The target was a DUF4177 domain-containing protein from Nitrospirota, possibly represented here by a single domain.

Target sequence: MCALGLLLVTGLPFAAKAQEPKRFQYKIVEVLPDTQNMQTKLNEFGANGWELVAVPMGNMTEPRLIFKK

The starting design was a minibinder of 79 residues: SPNLSDEEAARLVDRRFEALERQPGLTLADIVVRLWEMFERREAQLRRQNGGEGFSPEQKRFMAQRFNARMARFLRRRS

This is the structural model for those sequences.
């Protein structure tokens, strides 16, 4: 009992005190290929704390916005 | 468009990035919006000149490849 309890206690503080690396959330958003739709999506996600980190393009008609938080 | 090569179309992207890179304080989002504004404006101009035809599918692929390369370079400079 005491040895098992010590393992649990020492394990819990060690796991709780370990600095977890920052966990990023990513979203990939398909947008209509027009300026107004892109601006609207950028403003919407920006207002919710998302940072735009990439805009991969296949052929200028299928843009994607990649956000990170 | 019959009046532009694929590389000439891609150079439109280069020129726009070069102009935007000189402006302080632009975010990635600002650059994306202003690039798309240029694309739409130039496509409308081409359609007026070519009986309704804008950029060809191949021109768009070259432009997208150049955009991706320029964007990657811009992001590396910021990090």
């Amino acid at each position: 009992m005491c040895a098992l309890g010590l393992l649990l206690v020492t394990g819990l503080p060690f796991a709780a005190k370990a600095q977890e690396p920052k966990r990023f959330q990513y979203k990939i958003v398909e947008v209509l290929p027009d300026t107004q739709n892109m601006q609207t999506k950028l403003n919407e996600f920006g207002a919710n704390g998302w940072e735009l980190v990439a805009v991969p393009m296949g052929n200028m008609t299928e843009p994607r916005l990649i956000f990170k938080k | 468009s019959p009046n532009l090569s694929d590389e000439e179309a891609a150079r439109l992207v280069d020129r726009r990035f070069e102009a935007l890179e000189r402006q302080p304080g632009l975010t990635l989002a600002d650059i994306v919006v202003r690039l798309w504004e240029m694309f739409e404006r130039r496509e409308a101009q081409l359609r007026r000149q070519n009986g309704g035809e804008g950029f060809s599918p191949e021109q768009k692929r070259f432009m997208a490849q150049r955009f991706n390369a320029r964007m990657a370079r811009f992001l590396r400079r910021r990090s």

The site on the target was largely nonpolar. It comprised a helix bearing Thr35, Met38, Gln39 and Leu42, the preceding loop residues Pro33 and Asp34, a strand from Leu52 to Ala54, and a loop from Val55 to Pro63. The binder met this surface with its second and third helices. All structures and binding effects described here were predicted by computer, not measured in a laboratory. Each variant was compared with its parent, the best design up to that point.

## Variant 1: A64Y

Given A64Y, the binder was predicted to bind the target far worse. Ala64, on the third helix, had rested against target Met57 and Asn59, and with tyrosine no reliable complex emerged. The ring probably needed more room than this close approach to the loop allowed. The starting design remained the parent.

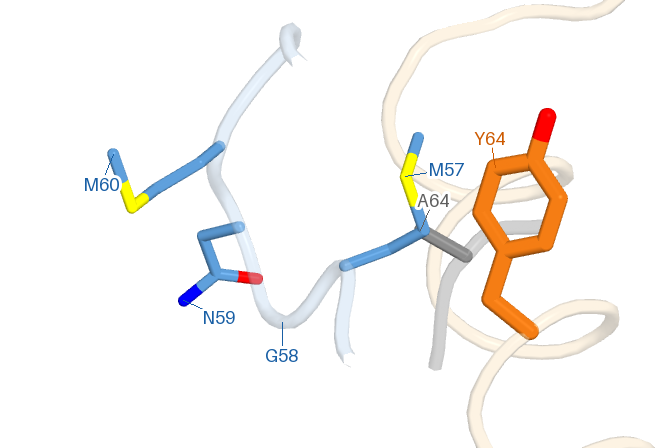
The A64Y mutation beside target Met57, Gly58, Asn59 and Met60, with the old side chain gray, the new one orange and target residues blue. In every panel, a dashed line is a polar contact in that particular model; the discussion ignores those that don't recur across predictions.

## Variant 2: N68D

With the parent as baseline, N68D raised predicted affinity. On the third helix, aspartate kept the asparagine's hydrogen bond to the backbone of target Met57 but gave up its packing against that residue. Binder Arg61 also gained contact with target Asn59. A carboxylate is a good acceptor for a backbone NH, which may have contributed. This variant became the parent.

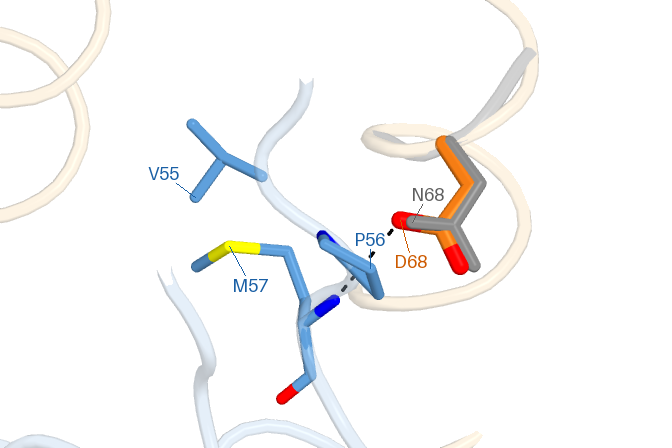
N68D beside target Val55, Pro56 and Met57.

## Variant 3: M38F

M38F was predicted to disfavor complex formation. Neither methionine nor phenylalanine at this position on the binder's second helix touched the target consistently, so the contacts did not explain the loss. The mutation was dropped.

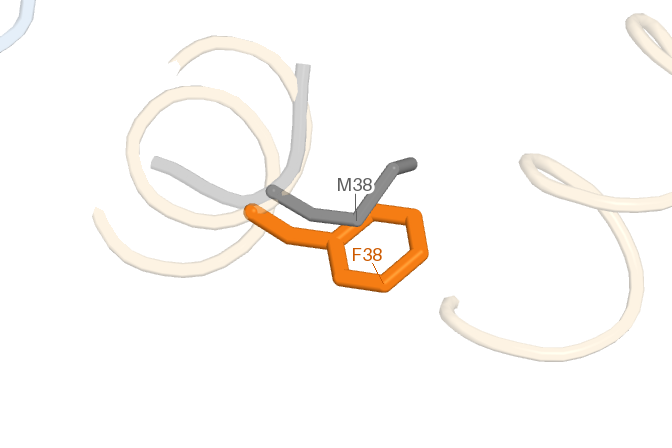
M38F in the binder, with no target residue near enough to be drawn.

## Variant 4: K60L

Applied to the parent, K60L yielded a looser binder in the prediction. Leucine lay against target Met60, as the lysine on the third helix had, but neighboring binder Arg61 lost touch with target Asn59. A long chain with a polar tip may have suited this spot better than a branched hydrocarbon. Lysine was retained.

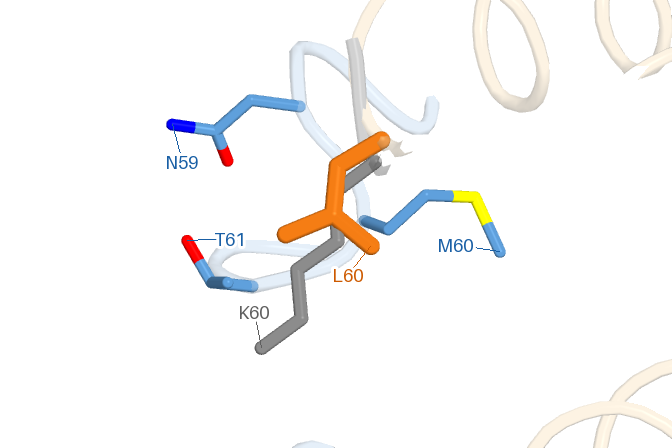
K60L beside target Asn59, Met60 and Thr61.

## Variant 5: L28R

The L28R variant was computed to be a weaker binder than its parent. Leu28, on the second helix, had covered target Leu52 and Val53. Arginine instead formed a salt bridge with target Glu51 and a hydrogen bond to the Leu52 backbone, while binder Val32, Met71 and Leu75 gained nonpolar contacts. These additions apparently did not repay the loss of leucine against the hydrophobic strand, and the variant was set aside.

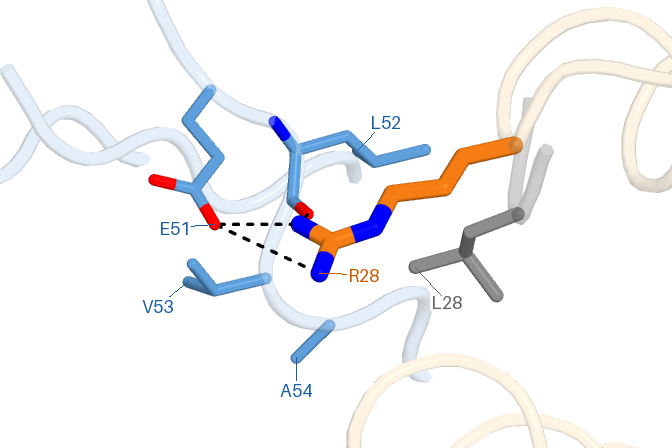
L28R beside target Glu51, Leu52, Val53 and Ala54.

## Variant 6: V32I

With V32I, the binder was expected to bind the target about as well as before. Both branched side chains reached from the second helix to target Val55, and the extra carbon found no new partner. The parent was unchanged.

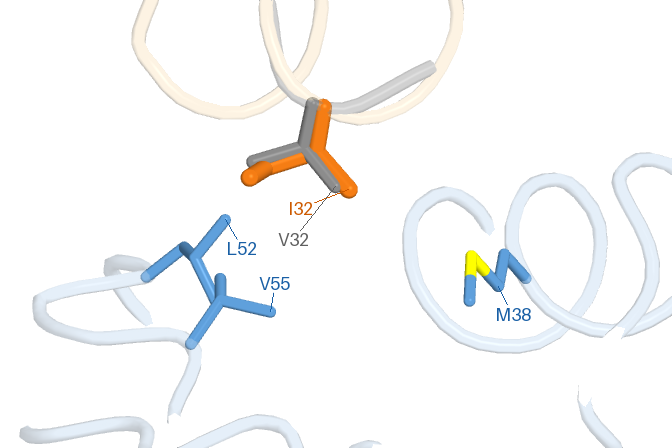
V32I beside target Met38, Leu52 and Val55.

## Variant 7: F39Y

Relative to the parent, F39Y kept predicted affinity near baseline. The aromatic ring on the second helix still lay against target Met60, a common pairing for methionine, and the added hydroxyl made no hydrogen bond to the target. Phenylalanine stayed.

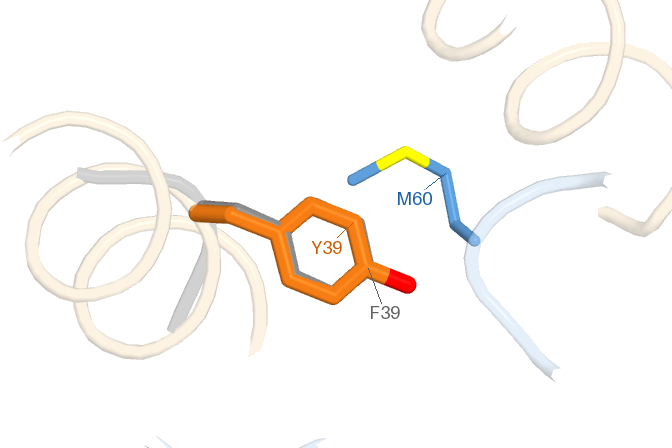
F39Y beside target Met60.

## Variant 8: D68Q

D68Q left predicted complex formation essentially unaffected. The longer glutamine exchanged the hydrogen bond to the target's Met57 backbone for one to the Val55 backbone and touched Pro56, while binder Met71 reached target Val55 and Met57. The two arrangements seemed interchangeable, suggesting that a negative charge was not essential here. Aspartate was kept.

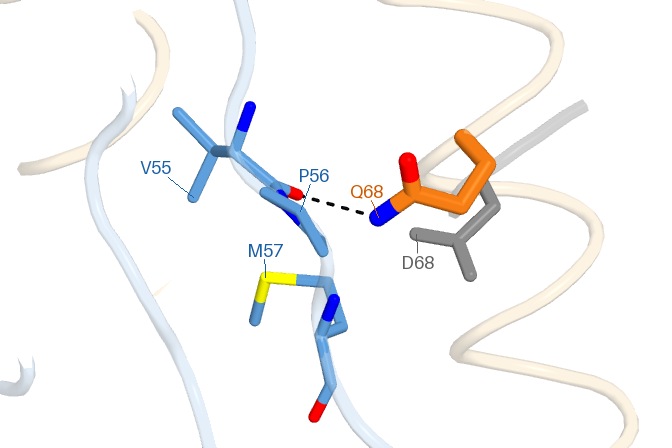
D68Q beside target Val55, Pro56 and Met57.

## Variant 9: W36M

W36M yielded a binder modelled as tighter than the parent. From the middle of the second helix, tryptophan had spanned target Pro33, Asp34, Thr35, Met38, Met57 and Met60 and hydrogen-bonded to the Pro33 backbone. Methionine kept only the packing against Pro33, Asp34, Thr35 and Met38, and binder Met63 lost contact with target Met60. The contacts alone did not explain the gain, although a flexible chain may have fitted more easily than a rigid indole. This variant became the parent.

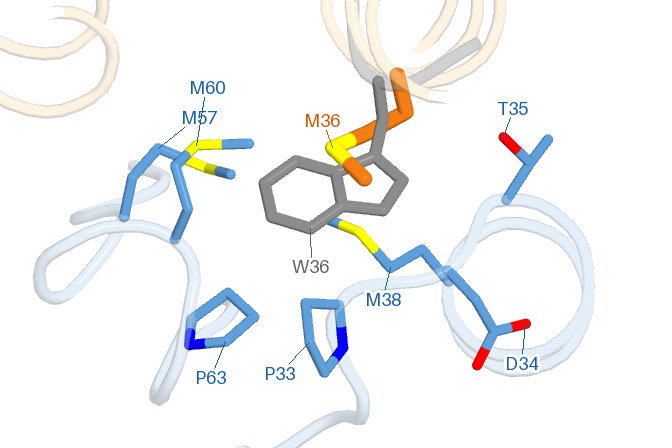
W36M among target Pro33, Asp34, Thr35, Met38, Met57, Met60 and Pro63.

## Variant 10: L28K/D68Y

Built from the new parent, L28K/D68Y was predicted to be much the weaker binder. No dependable binding geometry was found. The pair put a charge where leucine had met target Leu52 and Val53, and a bulky ring where aspartate had bonded to the target's Met57 backbone. Either or both could have been responsible, and neither was kept.

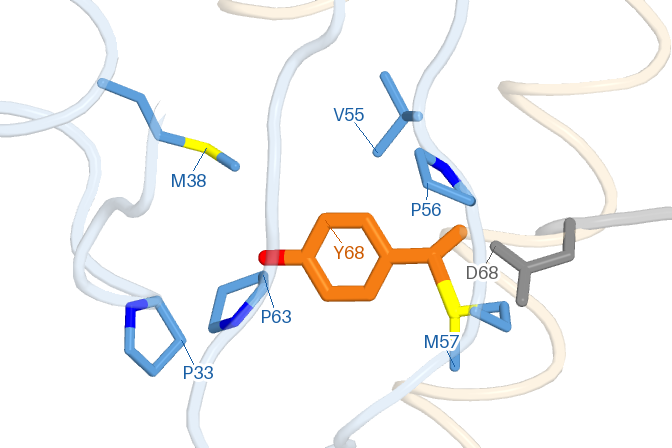
The D68Y mutation of this pair, with target Pro33, Met38, Val55, Pro56, Met57 and Pro63.

## Variant 11: F67R

Given F67R, the binder was expected to bind far worse. Phe67, on the third helix, had lain against target Met57, and the arginine variant could not be placed on the target with any certainty. Burying a charge among nonpolar loop residues was a plausible cause. Phenylalanine was retained.

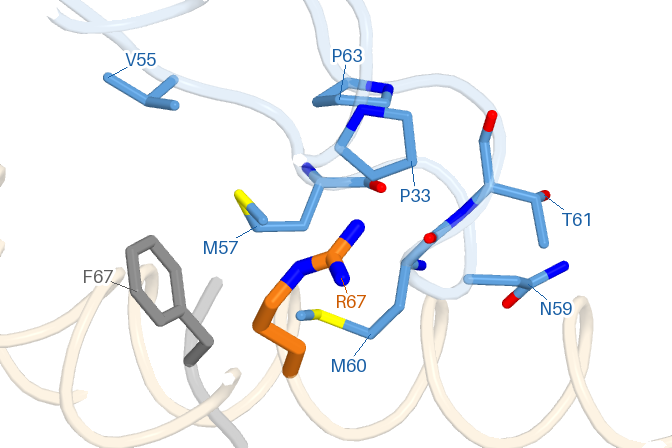
F67R laid onto the earlier design's pose, with target Pro33, Val55, Met57, Asn59, Met60, Thr61 and Pro63.

## Variant 12: E40V/D68E

Against the parent, E40V/D68E lowered predicted affinity. Glu40, on the second helix, had hydrogen-bonded to the side chain and backbone of target Thr35, though it lay near the like charge of Asp34. Valine only grazed Pro33 and Thr35, and binder Glu37 also lost its contacts with Thr35. Glu68 kept the bond to the target's Met57 backbone and added packing against Pro56 and Met57. The lost Thr35 bonds were the likelier cause, but the mutations were not tested separately. Both were dropped.

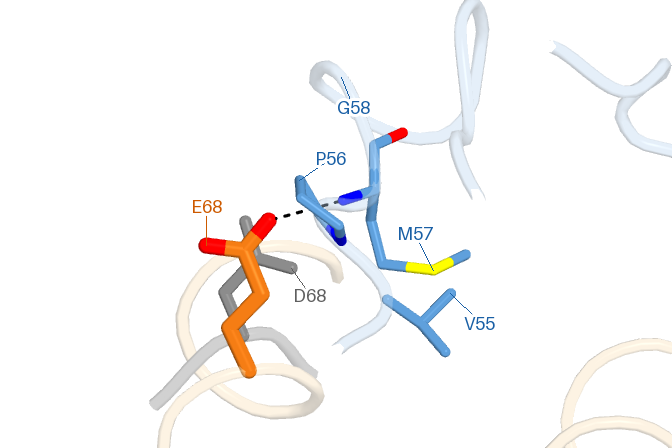
The D68E mutation of this pair, with target Val55, Pro56, Met57 and Gly58.

## Variant 13: E37H/F39M

E37H/F39M strongly disfavored complex formation in the prediction. On the second helix, His37 preserved a backbone hydrogen bond to target Thr35 but lacked the glutamate's packing there. Met39 did not sustain the phenylalanine's contact with target Met60. The cost could not be divided between these losses, and the parent stood.

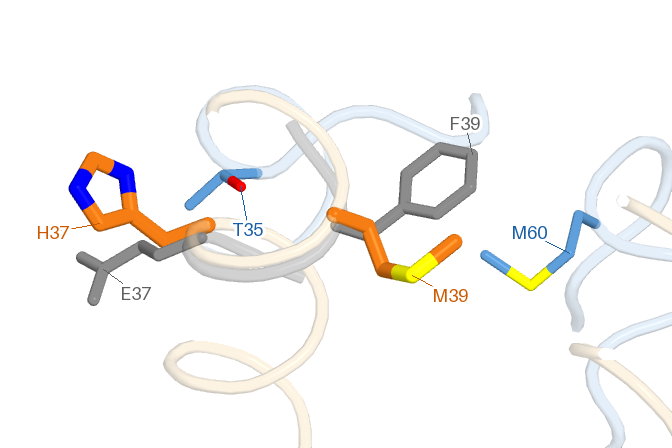
E37H/F39M beside target Thr35 and Met60.

## Variant 14: E40D

Applied to the parent, E40D yielded a binder of roughly equal predicted strength. The shorter aspartate lost the packing against target Asp34 and Thr35 and no longer crowded the charge of Asp34, yet it kept the hydrogen bonds to Thr35. Binder Met36 gained a backbone bond to Thr35, and binder Phe67 reached target Met60. Hydrogen bonding thus seemed to matter more than chain length at position 40. Glutamate stayed.

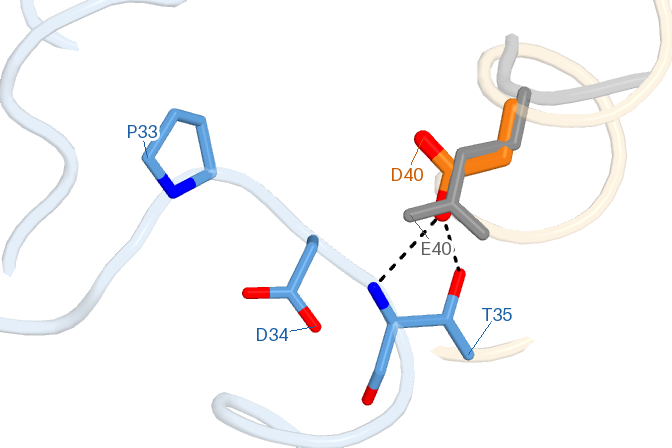
E40D beside target Pro33, Asp34 and Thr35.

## Variant 15: V32A/M71E

The V32A/M71E variant was predicted to be a stronger binder than its parent. Alanine still touched target Val55. On the third helix, Met71 had made no lasting contact, whereas glutamate lay against target Ala54 and Val55 and hydrogen-bonded to the Val55 backbone. Binder Leu28 shifted from target Val53 to Ala54 and Val55, binder Val33 reached target Met38, and binder Glu37 lost its packing against Thr35. The new bond, a closer fit allowed by alanine, or both may have helped. The pair was carried forward.

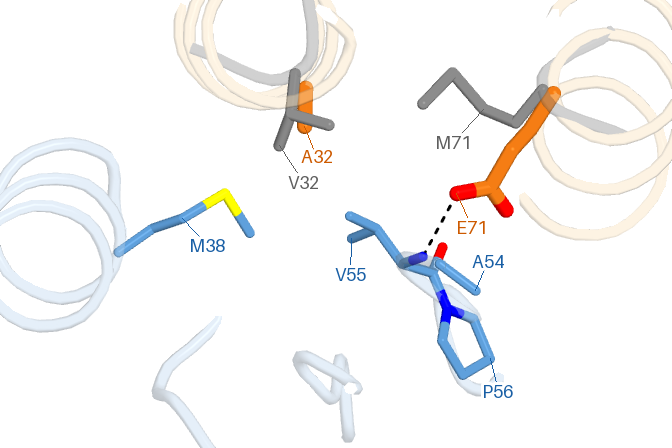
V32A/M71E beside target Met38, Ala54, Val55 and Pro56.

## Variant 16: L28K/E37Q

With L28K/E37Q, the binder was predicted to bind far worse. Lysine touched target Leu52 and Val53 and hydrogen-bonded to their backbones, but lost the leucine's contacts with Ala54 and Val55. Gln37 kept its backbone bond to target Thr35. The earlier results at position 28 cast suspicion on lysine, although a cost from glutamine could not be excluded. Neither was adopted.

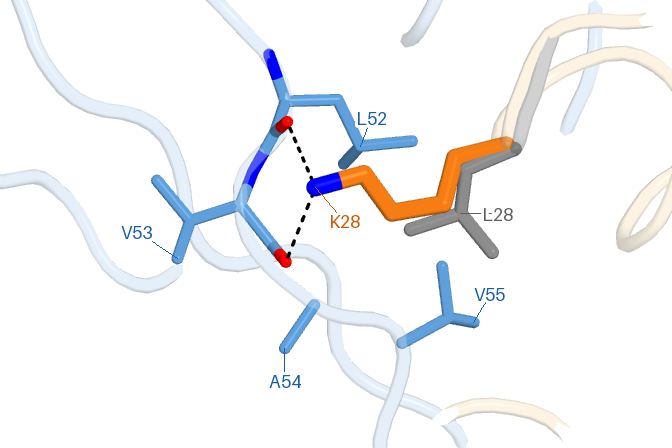
The L28K mutation of this pair, with target Leu52, Val53, Ala54 and Val55.

## Variant 17: K60R

Compared with the parent, K60R held predicted affinity at about baseline. Arginine kept the contact with target Met60 and added a hydrogen bond to its backbone, without evident benefit. Either long, basic side chain appeared to serve, and lysine remained.

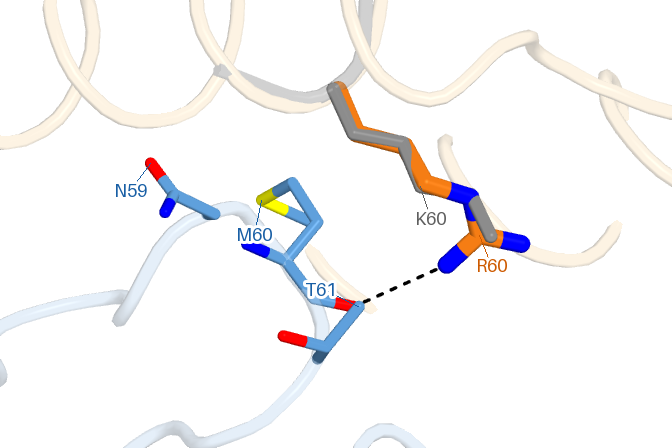
K60R beside target Asn59, Met60 and Thr61.

## The final design

The best design was variant 15, carrying V32A/W36M/N68D/M71E. It was predicted to bind far better than the starting design, with a confidently modelled interface.

Final sequence: SPNLSDEEAARLVDRRFEALERQPGLTLADIAVRLMEMFERREAQLRRQNGGEGFSPEQKRFMAQRFDAREARFLRRRS

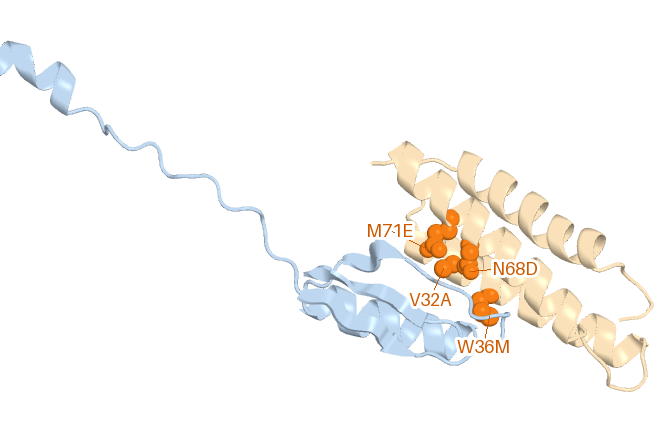
The final complex, with the target pale blue, the binder pale orange and the side chains that differ from the start as orange spheres.

The predictions favored a nonpolar interface core. Binder Leu28 covered target Leu52, Ala54 and Val55, and Phe67 met target Val55 and Met57. Methionine was preferred to tryptophan at binder position 36, against the target's helix and the loop before it. Either phenylalanine or tyrosine served at position 39, against target Met60. Alanine suited the close approach at position 64 and, together with Glu71, position 32.

Around this core, the predictions favored polar side chains that bonded to the target's backbone: glutamate or aspartate at binder position 40 for Thr35, aspartate or glutamine at 68 for the Val55 to Met57 stretch, and glutamate at 71 for Val55, tested only alongside Ala32. Lysine or arginine was preferred to leucine at 60.

The predictions argued against positive charge at binder positions 28 and 67, a bulky ring at 64, and phenylalanine at 38. Paired mutations also gave tentative grounds for keeping Glu37, the ring at 39 and the hydrogen bonds at 40, and for avoiding tyrosine at 68. Extra contacts alone did not reliably improve predicted binding.